User: The target is an anti-sigma factor antagonist from Rhodospirillales, and the binder is a nanobody. Residues are numbered sequentially along each chain shown.
Target sequence: MEKRGIQYRLADDGDHLTVALEGRLDFAAERQFQELLADLVVSRKRRVTFDLSGLSHIDSVGLGLLYIAREDLGKVNIALALLRPRETVLRMLELTETTKIFAITR
Starting nanobody: QVQLQESGGGLVQPGGSLRLSCAASGSISSFKAIGWYRQPPGKQREWVATISKSGILFYADSVKGRFAISRDNAKNTVYLQMNDLKPEDTAVYYCNAEYGDGESWGQGTQVTVSS

Folding the sequences together gives this model.
Amino acid sequence: MEKRGIQYRLADDGDHLTVALEGRLDFAAERQFQELLADLVVSRKRRVTFDLSGLSHIDSVGLGLLYIAREDLGKVNIALALLRPRETVLRMLELTETTKIFAITR
Amino acid sequence: QVQLQESGGGLVQPGGSLRLSCAASGSISSFKAIGWYRQPPGKQREWVATISKSGILFYADSVKGRFAISRDNAKNTVYLQMNDLKPEDTAVYYCNAEYGDGESWGQGTQVTVSS
């Protein structure tokens, strides 16, 4: 059975932190993502980028998690950007007009 | 209310090392974050290093590669190993813990790096 949920790696580059997400951003990932978000909120970074290039799937729960992350990071003055959403993930972001809300680099 | 007590400060020559300790009156494994700040003479307090609840380490650029934060949950103590100290590291160093909706600060320990 294929692994469910989300995996991530952090790359610390000064005031900027890149979080490479891999797997699926859906309900099964919620607990892991919330734990990650709690760590990011205390990171003291000015910018956080979620690299979505390894993300194979996102649904309405996953979109909600991205919006929560943007809100929570914003409360501590951390700007959140998205990087390289691919294929079905990109289409979901476009169809839900999430591309109008987040800073996204292709 | 959690109380924090720093120790380990002192006078050291450039290039030297010091290890600071921060003892907490309660369990540190439940904090959102615990870490170190410093206030150089005549300047605002600035962030130095943080260890998150899950144990991820974050450092200010000015100390990365020279300082190492760690913790011992059984002893409720957080450490700051400071290596290759420079005159600009001179400051009062404060321990800070974030928990729930609150935070606690220690009273500070002086670190002086002078040639």

Advisor: Every structure and every verdict on binding here is computed; nothing has been measured.

User: Does I56V, in CDR2, undermine what the starting design already does well against the target?

Advisor: No, it is predicted to keep pace, so the starting design remains the parent. I56 packs on L10 and D39 of the target. V56 still packs on D39 but loses L10. Valine is a slightly smaller greasy side chain, which may be why the shorter reach costs so little in the prediction.

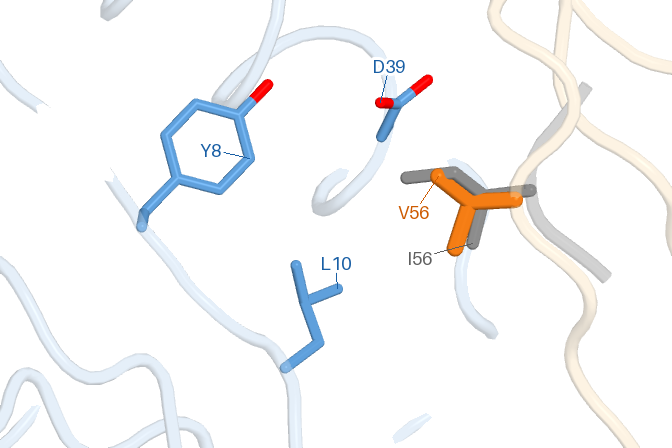
Close-up of I56V, with the old side chain in gray, the new one in orange and the target's Y8, L10 and D39 in blue. Here and below, any dashes link polar atoms that lie close in one sampled model; a bond that most other predictions lack is treated as absent in the text.

User: How would binding shift if the parent took on F58Y, also in CDR2?

Advisor: It would probably weaken, and by a large margin, so the parent stays. F58 lays its ring against the target's D39 and S43. With Y58 the model can no longer place the binder reliably, so there are no new contacts to compare. The two side chains differ only by a hydroxyl, so the likely problem is that this spot has no good place for the extra polar group.

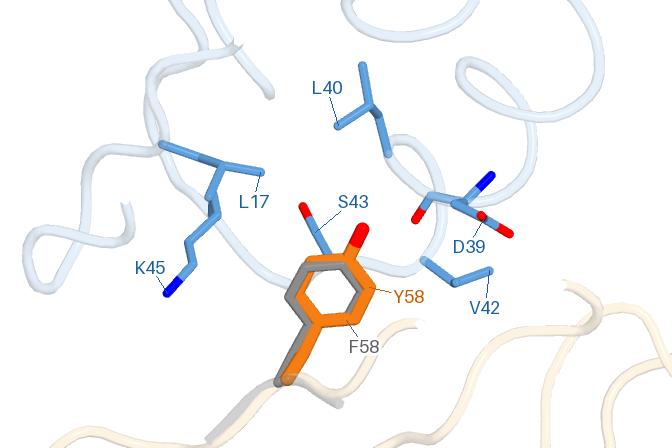
Close-up of F58Y with the target's L17, D39, L40, V42, S43 and K45.

User: The next mutant carries S54P + Y59H, both in CDR2. What does the pair do to binding?

Advisor: It is predicted to erode it badly, and the parent is kept. S54 hydrogen-bonds to the target's D39, while Y59 makes only marginal contact with the target's K45. The mutant has no trustworthy predicted placement. Proline's side chain cannot hydrogen-bond, so losing the S54 bond to D39 may contribute, but the two mutations came together and their shares can't be separated.

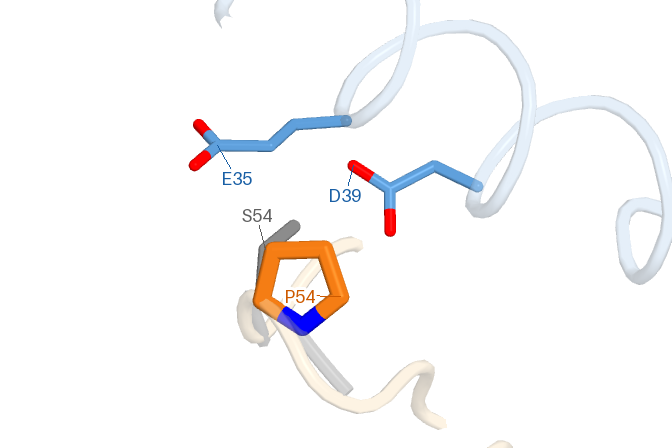
Close-up of S54P, laid onto the parent's pose, with the target's E35 and D39.

User: Moving to CDR3, does E98P undermine what the parent does well?

Advisor: Yes, the prediction is that it undermines it, so the parent is unchanged. E98 forms a salt bridge with the target's R44. P98 has no lasting contact with the target at all. Proline carries no charge to offer an arginine, and that loss is the likely reason for the weaker prediction.

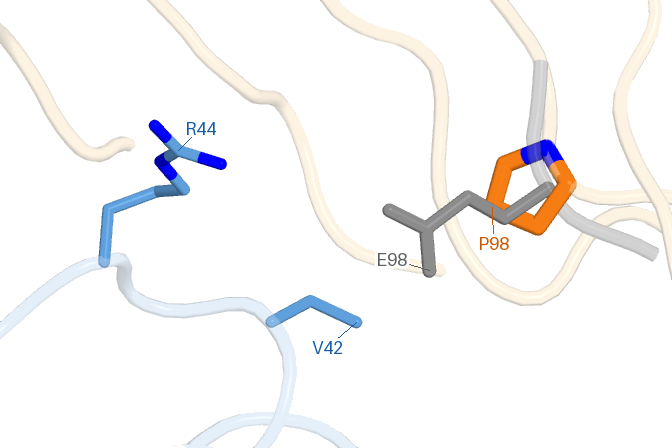
Close-up of E98P with the target's V42 and R44.

User: How would binding shift with I34T + I56N, one mutation in CDR1 and the other in CDR2?

Advisor: It would probably strengthen, and this mutant becomes the new parent. N56 still packs on the target's L10 and adds hydrogen bonds to Y8 and D39, which the greasy I56 could not make. Nearby, F58 now also packs on L10 and L17, and the backbone of Y59 hydrogen-bonds to K45. Residue 34 has no steady target contact before or after. The contacts therefore point to N56, but no mutant tests either mutation alone.

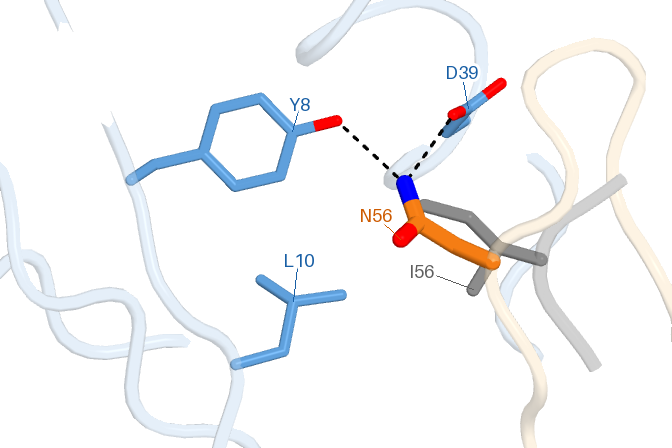
Close-up of I56N with the target's Y8, L10 and D39.

User: With N56 now in the parent, explain how N56E changes binding.

Advisor: It is expected to erode binding severely, so N56 stays. In the parent, N56 hydrogen-bonds to the target's Y8 and D39 and packs on L10. With E56 the model finds no dependable placement. Glutamate is negatively charged, and so is D39, so repulsion between the two is a plausible cause.

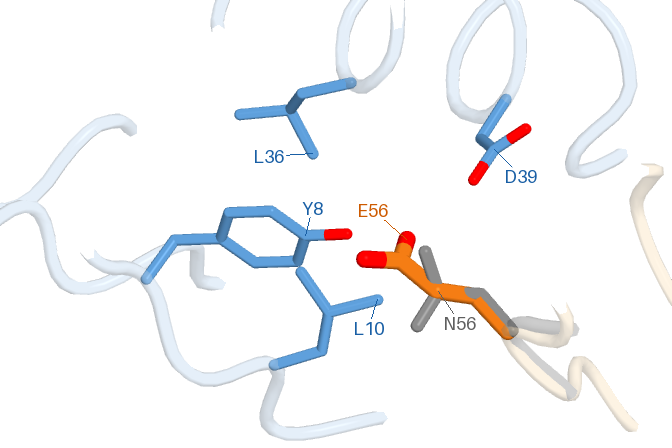
Close-up of N56E, laid onto the parent's pose, with the target's Y8, L10, L36 and D39.

User: Does Y59W, at the far end of CDR2, undermine the parent?

Advisor: No, it is predicted to hold level, and the parent is retained. Y59 touches the target through its backbone, with hydrogen bonds to D12 and K45. W59 keeps the one to K45 and loses the one to D12. Since the backbone does the work here, it makes sense that swapping one large aromatic side chain for another changes little.

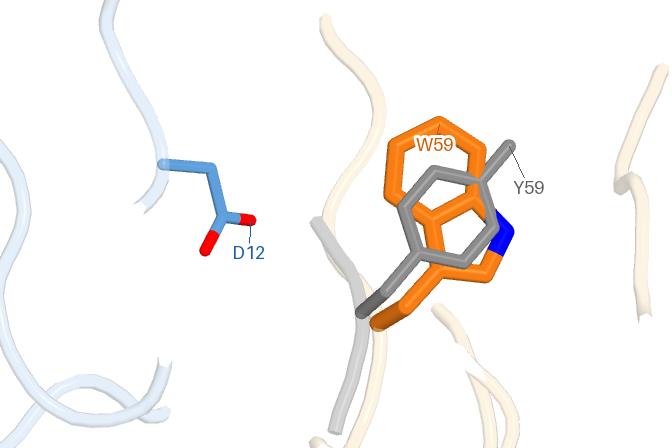
Close-up of Y59W with the target's D12.

User: How would binding shift with S54H in CDR2?

Advisor: It would probably strengthen, and H54 is carried forward in a new parent. S54 already hydrogen-bonds to the target's D39 through both its side chain and its backbone. H54 keeps both links, packs on D39 and E35, and adds a side-chain hydrogen bond to the backbone of E35. A larger side chain that is still polar can plausibly reach E35 without giving up D39.

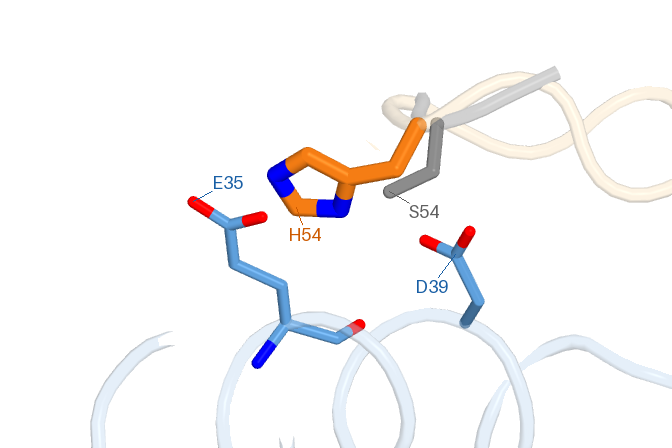
Close-up of S54H with the target's E35 and D39.

User: What does K32I + H54N, in CDR1 and CDR2, do to that new parent?

Advisor: It is predicted to erode binding, so H54 and K32 both stay. N54 keeps its side-chain hydrogen bonds to D39 and to the backbone of E35, and it still packs on D39. It loses the packing on E35 and the backbone hydrogen bond to D39. Residue 32 only grazes the target's V42 in either form. Asparagine's smaller size may explain the lost packing, though the pair leaves the blame unassigned.

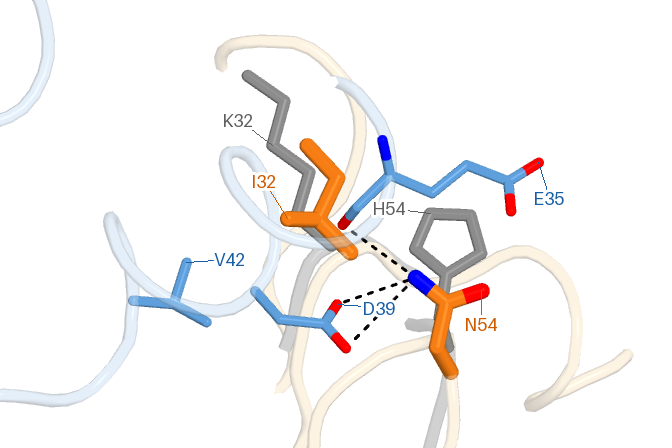
Close-up of H54N and K32I with the target's E35, D39 and V42.

User: Does L57R, in the middle of CDR2, undermine the parent?

Advisor: No, it is predicted to perform about equally, and the parent is unchanged. L57 makes only a glancing contact with the target's D12, and R57 makes no stable one. Arginine could in principle pair with an acid such as D12, but no such pairing appears. This side chain seems to matter little to the interface.

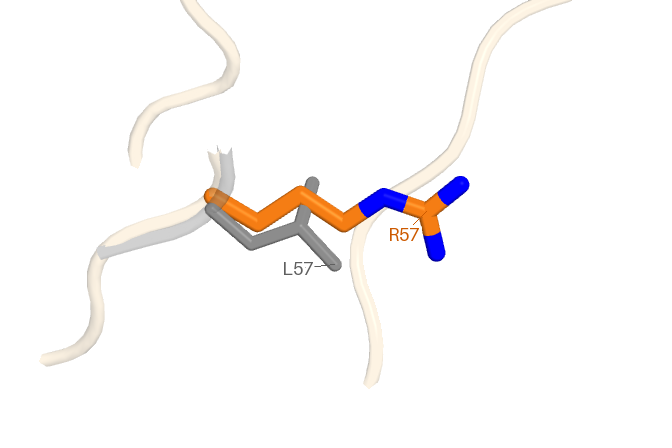
Close-up of L57R, with no target residue close enough to be drawn.

User: How would binding shift with S52R, at the start of CDR2?

Advisor: It would likely weaken, and by a lot, so S52 is kept. S52 packs on the target's D39 and hydrogen-bonds to it. R52 leaves the model without a credible placement. A positive charge might look welcome beside D39, so the likelier obstacle is arginine's size in a spot that holds a small serine.

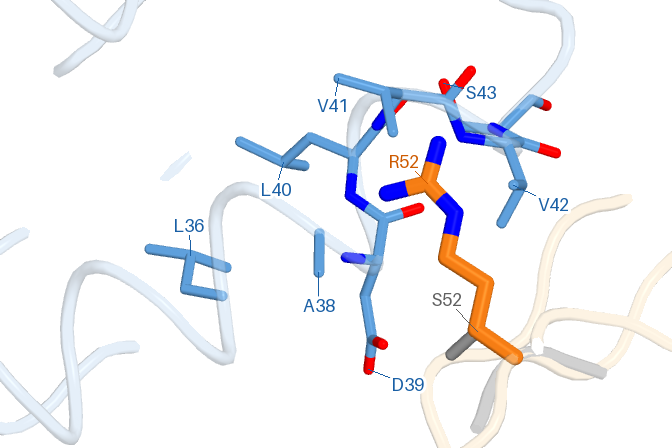
Close-up of S52R, laid onto the parent's pose, with the target's L36, A38, D39, L40, V41, V42 and S43.

User: F58Y was tried on the starting design. What does it do to the current parent?

Advisor: It is again predicted to erode binding heavily, and F58 remains. The ring now has more to lose, since F58 packs on the target's L10, L17, D39, S43 and K45. With Y58 a reliable placement disappears once more. The same inference holds: a hydroxyl is probably unwelcome on a ring set partly among leucines.

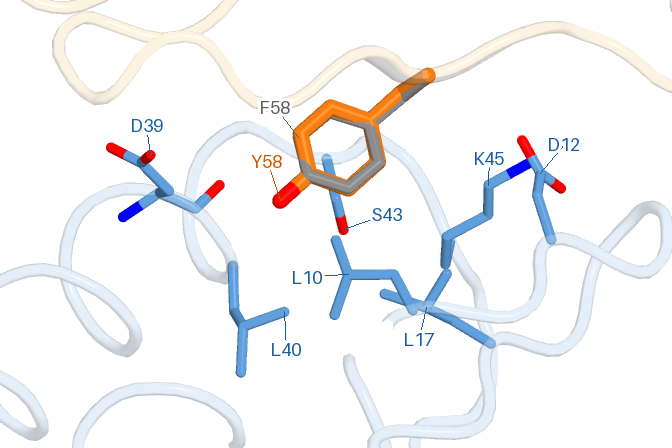
Close-up of F58Y, laid onto the parent's pose, with the target's L10, D12, L17, D39, L40, S43 and K45.

User: Does S52V + G55T, both in CDR2, undermine the parent?

Advisor: Yes, the prediction is that it undermines it profoundly, so the parent stands. S52 packs on and hydrogen-bonds to the target's D39, and G55 sits at the edge of contact with the same residue. The mutant gives no usable placement. Both new side chains are bulkier, which may crowd the surface near D39, but either one could be responsible.

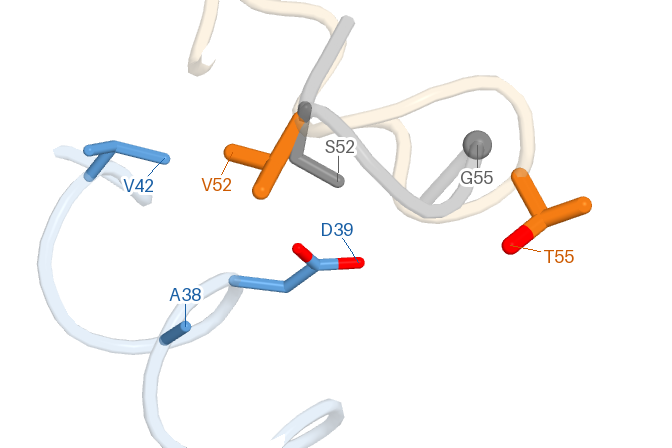
Close-up of S52V and G55T, laid onto the parent's pose, with the target's A38, D39 and V42.

User: How would binding shift with S52D?

Advisor: It would likely weaken drastically, and the parent keeps S52. That serine packs on and hydrogen-bonds to the target's D39. Aspartate there leaves no confident predicted placement. It sets a second negative charge beside D39, so repulsion is the simplest explanation.

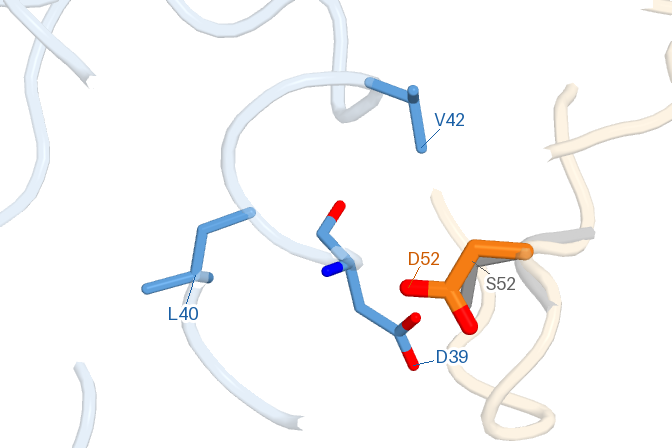
Close-up of S52D, laid onto the parent's pose, with the target's D39, L40 and V42.

User: In CDR1, what does A33W do to binding?

Advisor: It is predicted to erode it greatly, so A33 stays. A33 packs on the target's V42, and W33 does too, so the local contact survives. The losses are elsewhere: F58 no longer packs on K45, and E98 drops its salt bridge with R44. Tryptophan is far larger than alanine and may push neighboring parts of the interface out of place.

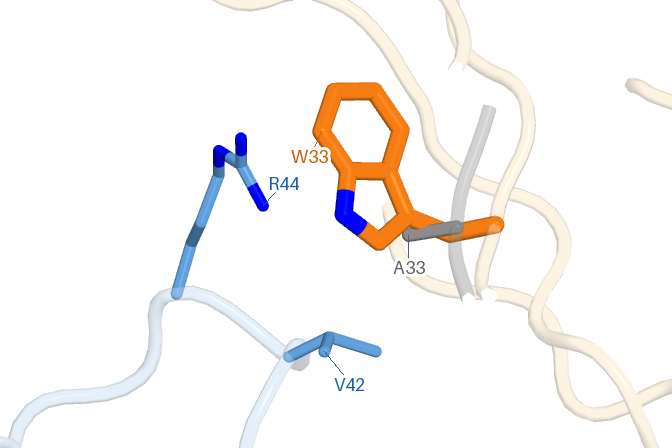
Close-up of A33W with the target's V42 and R44.

User: Does S52A undermine the parent?

Advisor: No, it is predicted to build on it, and A52 enters a new parent. A52 still packs on the target's D39 but gives up serine's hydrogen bond to it. In exchange, the backbone of N56 gains a hydrogen bond to D39. That amounts to a trade, so the contacts alone don't fully explain the gain. They do suggest that the serine's hydroxyl was dispensable.

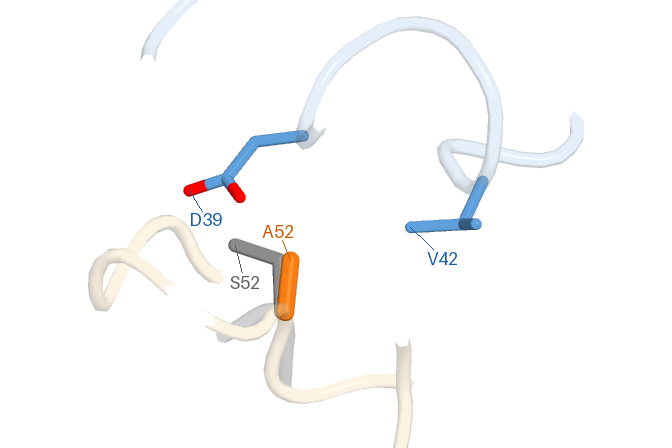
Close-up of S52A with the target's D39 and V42.

User: How would binding shift with K32M + N56F, in CDR1 and CDR2?

Advisor: It would probably weaken, so the parent is retained. N56 hydrogen-bonds to the target's Y8 and D39 through its side chain. F56 cannot, though it keeps the backbone hydrogen bond to D39, packs on L10 and D39, and adds L36. F58 also picks up L40. M32, like K32, barely meets V42. The extra greasy contact apparently doesn't repay the lost polar bonds, although K32M may also play a part.

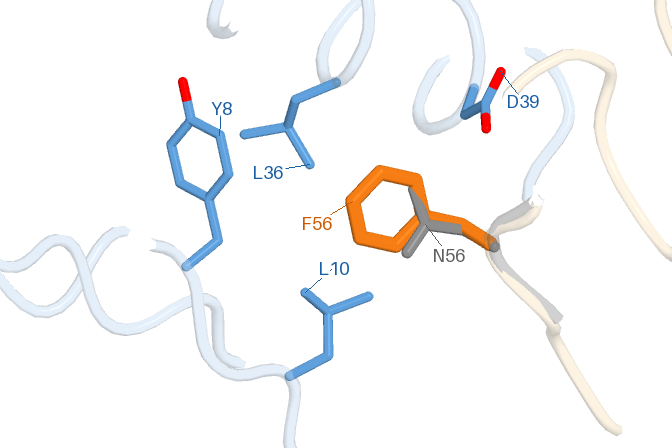
Close-up of N56F with the target's Y8, L10, L36 and D39.

User: And K53R + N56F, both in CDR2?

Advisor: This is also expected to erode binding, and the parent holds. F56 again trades the side-chain hydrogen bonds to Y8 and D39 for packing on L36. K53 loses its backbone hydrogen bond to D39, with R53 only skimming that residue, and F58 no longer packs on L10 or K45. Losing N56's polar side chain is a likely factor, but the two mutations aren't separated.

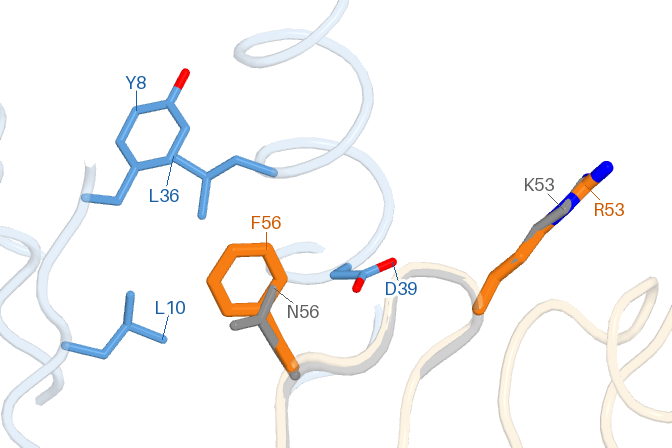
Close-up of N56F and K53R with the target's Y8, L10, L36 and D39.

User: Which design is the best overall, then?

Advisor: It is the parent that carries I34T, S52A, S54H and I56N together, and it is predicted to bind far better than the starting nanobody.
Best design: QVQLQESGGGLVQPGGSLRLSCAASGSISSFKATGWYRQPPGKQREWVATIAKHGNLFYADSVKGRFAISRDNAKNTVYLQMNDLKPEDTAVYYCNAEYGDGESWGQGTQVTVSS

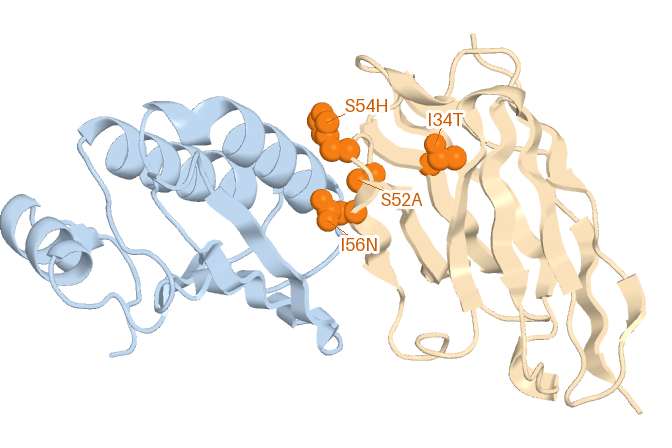
The whole final complex, with the target in pale blue, the binder in pale orange and the side chains that differ from the start as orange spheres.

User: What does this target want from a binder?

Advisor: The predictions favor a CDR2 built around the target's D39. Position 52 should be small: alanine does best, while arginine and aspartate fail, as does valine when paired with G55T. Position 54 suits a polar side chain large enough to reach both D39 and E35, and histidine fills that role. Position 56 favors asparagine, which bonds to Y8 and D39 while touching L10. Isoleucine and valine there are about equal to each other, glutamate fails, and phenylalanine does worse in both pairings tried.

Position 58 needs phenylalanine, packed among L10, L17, D39, S43 and K45; tyrosine fails on both parents tested. In CDR1, position 33 should stay small against V42.

Around the edge, Y37 and W47 of the binder meet the target's R44, and K64 meets D12. E98 is worth keeping over proline, though its salt bridge with R44 isn't among the final design's predicted contacts. Positions 57 and 59 tolerate the changes tried, and the value of T34 on its own remains unknown. Above all, avoid adding negative charge or bulk next to D39 at position 52, and avoid negative charge at position 56.